Researcher: The target is the TlpA family protein disulfide reductase from Nitrogeniibacter aestuarii: MMRLLCTLALLLATNLVQAANASAFFTSALPDLRNQPMPMAQFKGKPVVVNFWAEWCKPCRKEIPEFVALAERAGDRLTVVGVSLDDYADESAEFASSLGINYPLAFAGAADGIDLMRALGNAQGGIPFTAIIDAHGEVVFAKLGLMSAEDLEAATRGLY

The starting minibinder is: EDEDDEQIAYPFKAGDDYIYIYFDEKGSYPYVIYRDPDNDEWDEEPDEIKKAADMLFRLYKKKGNKLKEILDYIIKYIKKYIESKQ

Predicted structure:
Amino acid sequence: MMRLLCTLALLLATNLVQAANASAFFTSALPDLRNQPMPMAQFKGKPVVVNFWAEWCKPCRKEIPEFVALAERAGDRLTVVGVSLDDYADESAEFASSLGINYPLAFAGAADGIDLMRALGNAQGGIPFTAIIDAHGEVVFAKLGLMSAEDLEAATRGLY
Amino acid sequence: EDEDDEQIAYPFKAGDDYIYIYFDEKGSYPYVIYRDPDNDEWDEEPDEIKKAADMLFRLYKKKGNKLKEILDYIIKYIKKYIESKQ
Repeated sequence: MMRLLCTLALLLATNLVQAANASAFFTSALPDLRNQPMPMAQFKGKPVVVNFWAEWCKPCRKEIPEFVALAERAGDRLTVVGVSLDDYADESAEFASSLGINYPLAFAGAADGIDLMRALGNAQGGIPFTAIIDAHGEVVFAKLGLMSAEDLEAATRGLY
Repeated sequence: EDEDDEQIAYPFKAGDDYIYIYFDEKGSYPYVIYRDPDNDEWDEEPDEIKKAADMLFRLYKKKGNKLKEILDYIIKYIKKYIESKQ
């Protein structure tokens, strides 16, 4: 009886460290390029690569061609989703469209975008940040910092 | 390629808003509090602002109530500078 209570206390103590979780992402609905709510739940059932960025973030913009190439080669087998820390505005949507992005984009704003990043394993809330959620809804990759073509290839290998 | 490619923009809450400060993870950085990244004006940041941002980076990962007050002061100091440039 006393050993079971100590084991439960240790398990409760280890549960104070929150693991990365995709629930907040999949329950969110964020404005898209046309300022329409885009429910993230629509992306369940396939691997999802979520890229957090902002229009003012120079290293974030330098990654975009690699995400465009990934979305192109993966087709329907994997979804890339961009989540901007910018608020929706016509000017921001026009700028994002000018970058040649071929995958779904959402405008979370700073507060919601930072909260989603923290839930996905980015406690610091910095950008650029990339998370990968597998077809079962589990976060299987999280990286703070720039993603190279080689990084994306390695992180998505075996997912589609 | 540009040294800026390795930078990470970190958010710091300042009242109801956020400020963003670029850091390299190893503690050396060009400091950028900037509205238009394509107008490369980073070299105009005062040394006092660069030192405040460096101290903020070194301290923001630590825990404690005394550290929170110091962090809040540094963030407000940097926010005042940003507002003076707007």

Modeller: Every structure and binding outcome here is a computational prediction, not a measurement.

Researcher: Does Y20I tend to improve or spoil binding?

Modeller: It is predicted to improve it. Tyr20, on the binder's second strand, rests against target Trp56 and Leu85; isoleucine keeps only Trp56. Binder Pro11 and Arg35 now meet that tryptophan too, and binder Tyr10 reaches target Gly126. Meanwhile, Pro11 leaves target Ile114 and Gly125, and binder Tyr18 also leaves Ile114. The smaller hydrophobic side chain may let its neighbours settle around Trp56. This design becomes the reference.

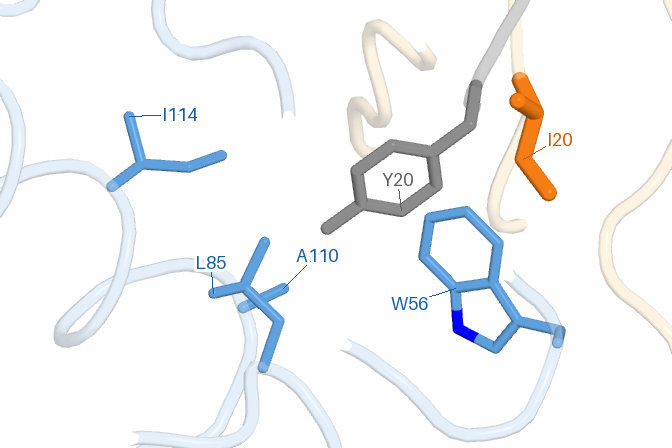
Y20I beside target Trp56, Leu85, Ala110 and Ile114, with the old side chain gray, the new orange and the target's residues blue. The close-ups each come from a single predicted structure, whose polar contacts are dashed; only those that persist from model to model count as bonds in the text.

Researcher: Say we put A9L into the binder. Gain, loss or no real change?

Modeller: A large predicted loss. Ala9, on the binder's first strand, touches target Trp56 and forms a backbone-to-backbone hydrogen bond with target Ile127. Leucine keeps both and adds target Cys57, so the contacts don't explain the loss. Its bulk may strain the fit.

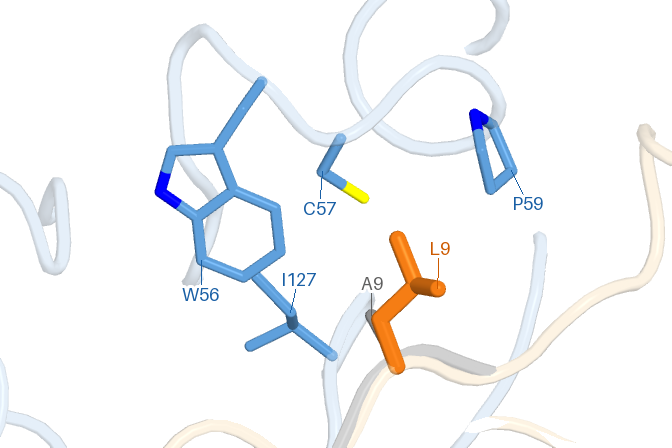
A9L beside target Trp56, Cys57, Pro59 and Ile127.

Researcher: Would I8V+Y10F+D72Q bind less well than the reference?

Modeller: Yes, far less well in the prediction, with no reliable placement on the target. In the reference, binder Ile8 lies against target Gly126, Leu144 and Gly145, and binder Tyr10 against Gln124 and Gly126, while binder Asp72 has no steady partner. Valine removes a carbon, phenylalanine a hydroxyl and glutamine a charge, but this design cannot separate their effects.

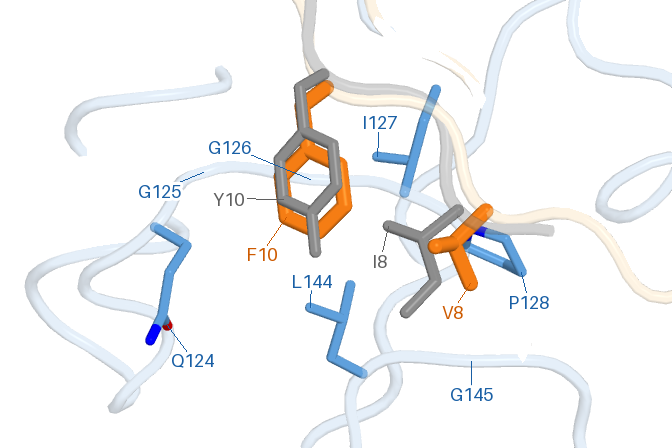
Y10F and I8V near target Gln124, Gly126, Leu144 and Gly145.

Researcher: Characterise the effect of D72Q alone.

Modeller: Strongly unfavourable: modelled binding suffers, and the binder's position becomes uncertain. Asp72, on its second helix, has no lasting target contact to explain this. The negative charge may support the binder's own fold.

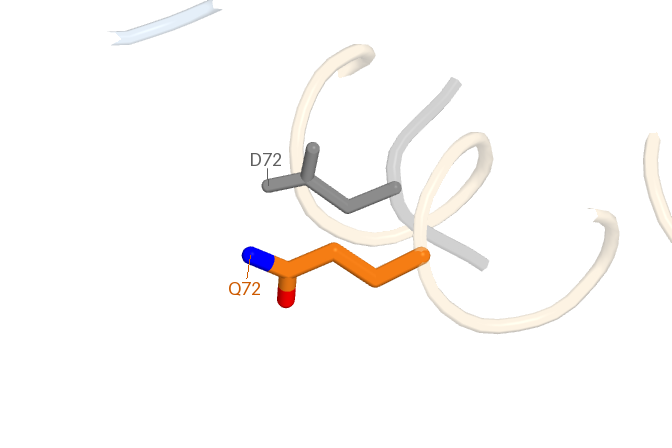
D72Q, with no target residue close enough to draw.

Researcher: Does Q7E+I8V+Y10F improve binding or spoil it?

Modeller: It is predicted to spoil it badly, leaving no trustworthy complex. Binder Gln7, in a loop, only grazes target Pro59 and Pro128, and glutamate would put a charge beside those nonpolar rings. The first-strand substitutions could equally be responsible.

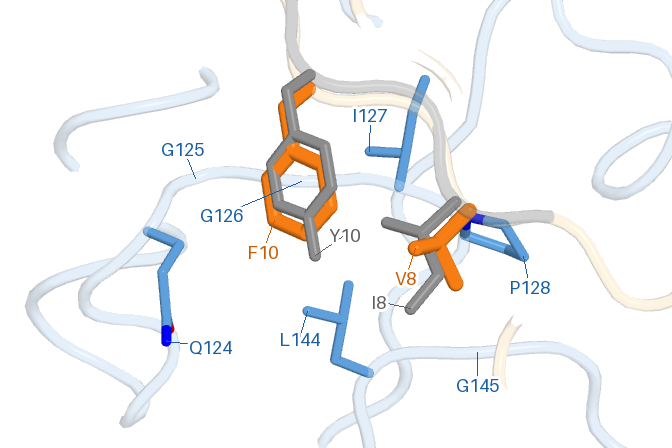
Y10F and I8V near target Gln124, Gly126, Pro128 and Leu144.

Researcher: Suppose we introduce Q7E+I8V+K68E. Gain, loss or little change?

Modeller: A large computed loss, with the docking unresolved. Lys68, on the binder's second helix, leans on target Ala123 in the reference. Glutamate shortens that side chain and reverses its charge, though its share cannot be separated from the other substitutions.

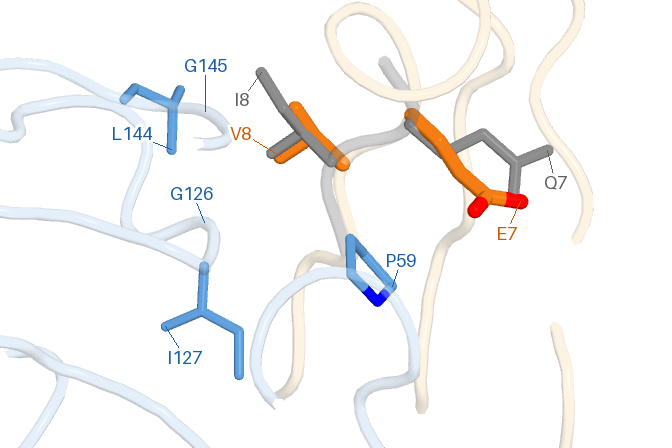
I8V and Q7E near target Pro59, Gly126, Leu144 and Gly145.

Researcher: Would I75F bind less well than the reference?

Modeller: Yes, it is expected to bind far less well, and it cannot be placed reliably. Binder Ile75, also on the second helix, makes no steady target contact. Perhaps the bigger, rigid ring disrupts packing within the binder.

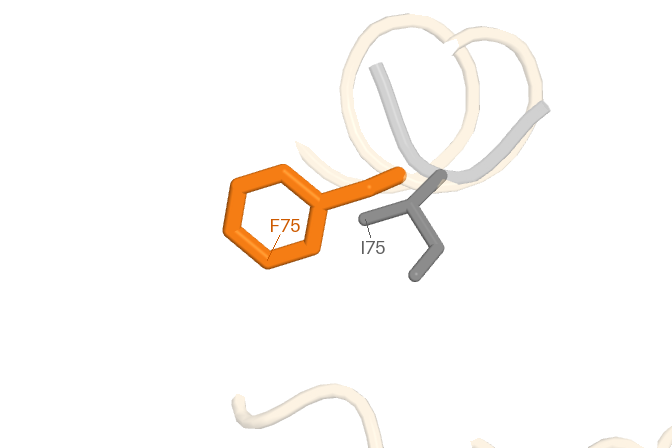
I75F, with no target residue in drawing range.

Researcher: How would you characterise Y10F+Y18W+D72Q?

Modeller: Strongly unfavourable for predicted binding. Binder Phe10 keeps target Gln124 and Gly126 and adds Leu144. Binder Trp18 keeps tyrosine's contact with target Ala110 and adds Ile114. Binder Gln72 has no steady partner, and binder Lys68 loses target Ala123. D72Q is damaging alone and could account for the result, so the aromatic substitutions cannot be judged here.

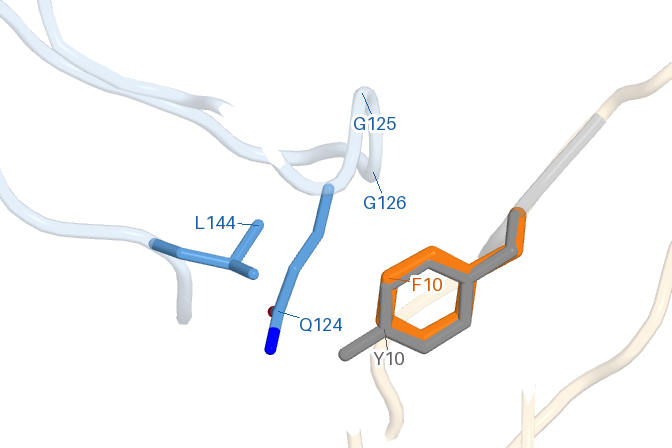
Y10F beside target Gln124, Gly125, Gly126 and Leu144.

Researcher: Does K50Q+D54E+Y73K tend to help or harm binding?

Modeller: It harms modelled binding severely, and no dependable arrangement emerges. Lys50 and Asp54 on the binder's first helix and Tyr73 on its second all lack stable target contacts. Altered charges or the missing ring might unsettle the fold, but the interface offers no explanation.

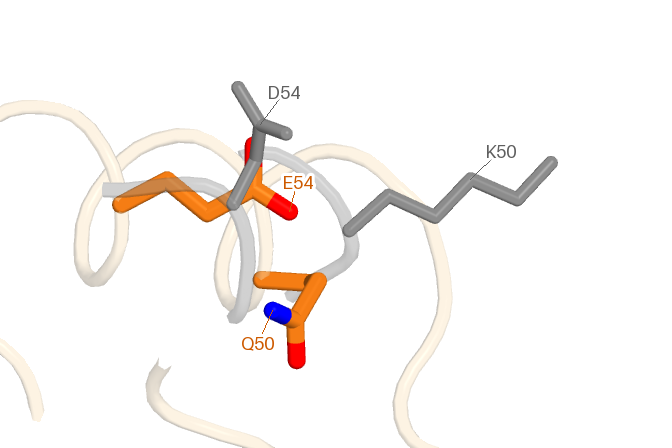
K50Q and D54E, with no target residue near enough to show.

Researcher: Say we build in D5E+I8E+R35Q. Gain, loss or no real change?

Modeller: A large predicted loss, with no clear binding position. In the reference, binder Asp5 forms a salt bridge from its loop to target Lys62, and binder Arg35, also in a loop, lies against target Trp56. D5E preserves the charge, but R35Q removes a cation suited to an aromatic face, and I8E brings an acid toward hydrophobic target Leu144. Any of them may contribute.

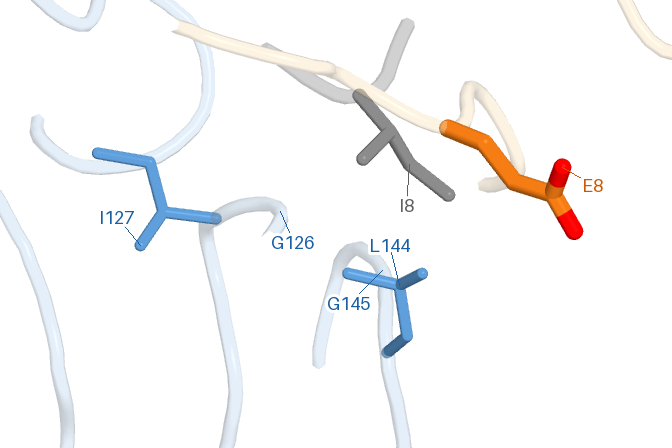
I8E beside target Gly126, Ile127, Leu144 and Gly145.

Researcher: Would A9E+Y18F+I20V bind less well than the reference?

Modeller: Yes, far less well by prediction, and the new contacts are uncertain. Glutamate adds bulk and charge where binder Ala9 meets target Trp56 and Ile127. Together with A9L, that suggests limited room. However, binder Tyr18 also loses its hydroxyl near target Ala110, and binder Ile20 shrinks beside Trp56.

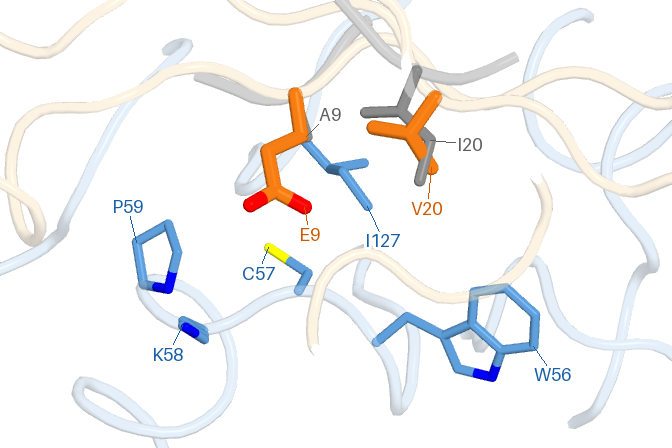
A9E and I20V near target Trp56, Cys57, Pro59 and Ile127.

Researcher: Characterise the effect of D2E+Y10H+P11L.

Modeller: Very unfavourable: computed binding suffers, and the complex is poorly defined. Binder Asp2 has no steady partner in the reference. Histidine offers target Gln124 and Gly126 a smaller, more polar ring, while leucine removes the backbone restraint of proline beside target Trp56. Either could disturb the first strand, though neither is isolated.

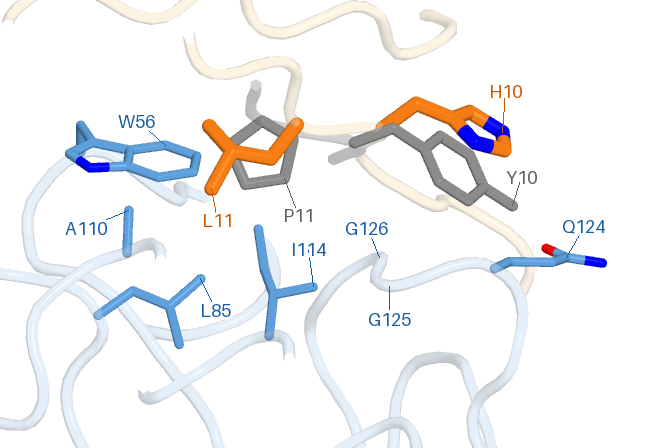
P11L and Y10H near target Trp56, Ile114, Gln124 and Gly126.

Researcher: Is Q7K+Y10K+I20K likely to improve or spoil binding?

Modeller: It is expected to spoil it greatly, with no credible docking. Lysines replace the binder's light touch on target Pro59 and Pro128, its ring against Gln124 and Gly126, and its hydrophobic contact with Trp56. Burying positive charges along that uncharged surface is probably costly.

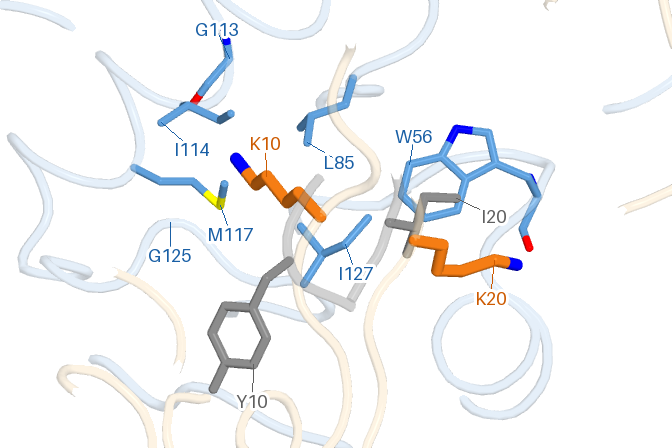
Y10K and I20K laid onto the reference pose, near target Trp56, Leu85, Gly125 and Ile127.

Researcher: Suppose we make L71R. Gain, loss or neither?

Modeller: A large modelled loss, leaving the binder's placement in doubt. Leu71, on its second helix, sits against target Gln124. Long, charged arginine may fit poorly where leucine offers compact nonpolar packing.

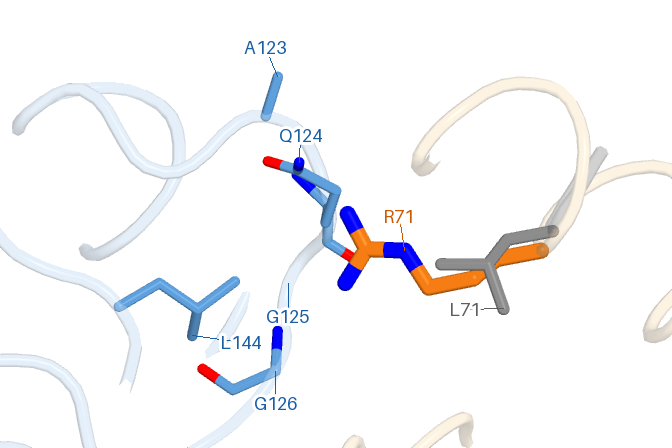
L71R laid onto the reference pose, near target Ala123, Gln124 and Leu144.

Researcher: Would E1D+Y18W+K79R bind less well than the reference?

Modeller: No, it is predicted to bind better. Binder Tyr18 reaches only target Ala110, whereas tryptophan covers Ala110, Ala111 and Ile114, a nonpolar helical patch suited to a broad ring. Binder positions 1 and 79 keep their charges and have no steady target contact before or after. That makes Y18W the likeliest contributor, although it is not isolated. All three substitutions carry into the new reference.

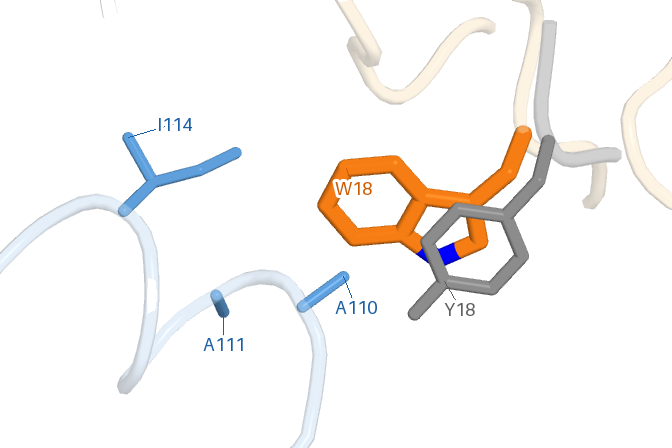
Y18W beside target Ala110, Ala111 and Ile114.

Researcher: Characterise the effect of Y10F alone.

Modeller: Strongly unfavourable: predicted binding suffers. In this background, either ring touches target Gln124, Gly126 and Leu144. Elsewhere, binder Asp4 gains target Lys58, while binder Lys68 loses target Ala123, as it does with Y10F+Y18W+D72Q. The ring's contacts don't explain the drop; the hydroxyl may help position the binder's second helix.

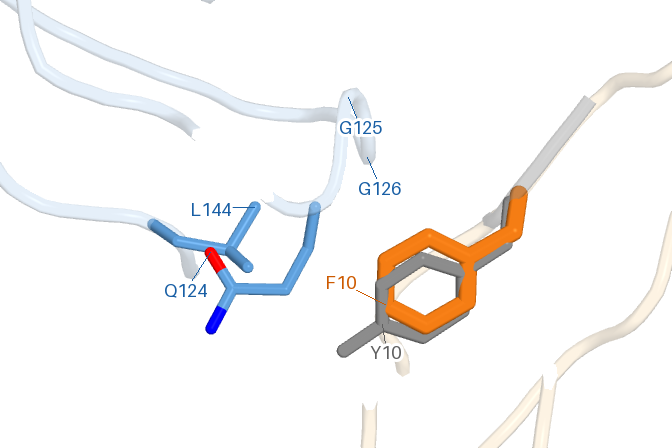
Y10F beside target Gln124, Gly125, Gly126 and Leu144.

Researcher: Which design is best overall?

Modeller: The one carrying E1D+Y18W+Y20I+K79R. It is predicted to bind far better than the start, with a confidently modelled interface: DDEDDEQIAYPFKAGDDWIIIYFDEKGSYPYVIYRDPDNDEWDEEPDEIKKAADMLFRLYKKKGNKLKEILDYIIKYIRKYIESKQ

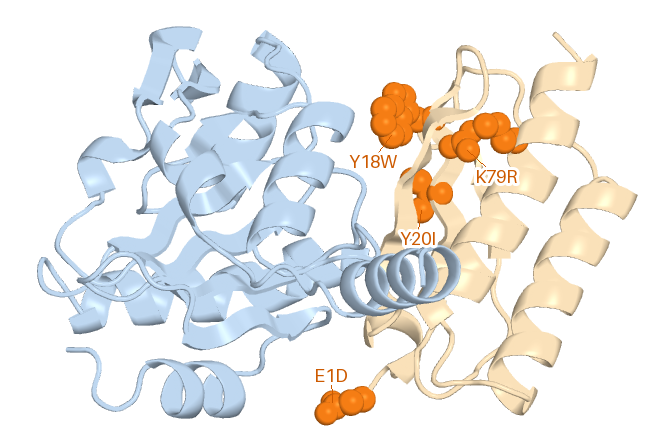
The whole final complex, with the target pale blue, the binder pale orange and side chains that differ from the start as orange spheres.

Researcher: What does this target want from a binder?

Modeller: The predictions favour a first strand with hydrophobic Ile8 against target Gly126, Leu144 and Gly145, small Ala9 bonded to the backbone of target Ile127, and Tyr10, hydroxyl included, against target Gln124. They favour surrounding target Trp56 with binder Ala9, Pro11, Arg35 and a compact hydrophobic Ile20, while binder Tyr22 hydrogen-bonds to its backbone. A broad ring at binder position 18 appears to suit the target helix from Ala110 to Ile114. At the edges, acidic binder Asp5 pairs with target Lys58 in the best design, and binder Lys68 and Leu71 rest against target Gln124.

They disfavour extra bulk at binder position 9, removing the hydroxyl at 10 and arginine at 71. New charges at 8, 9, 10 or 20 also look risky, though they appear only alongside other substitutions. Finally, they favour keeping binder Asp72 and Ile75: a residue without a steady target contact is not necessarily free to change.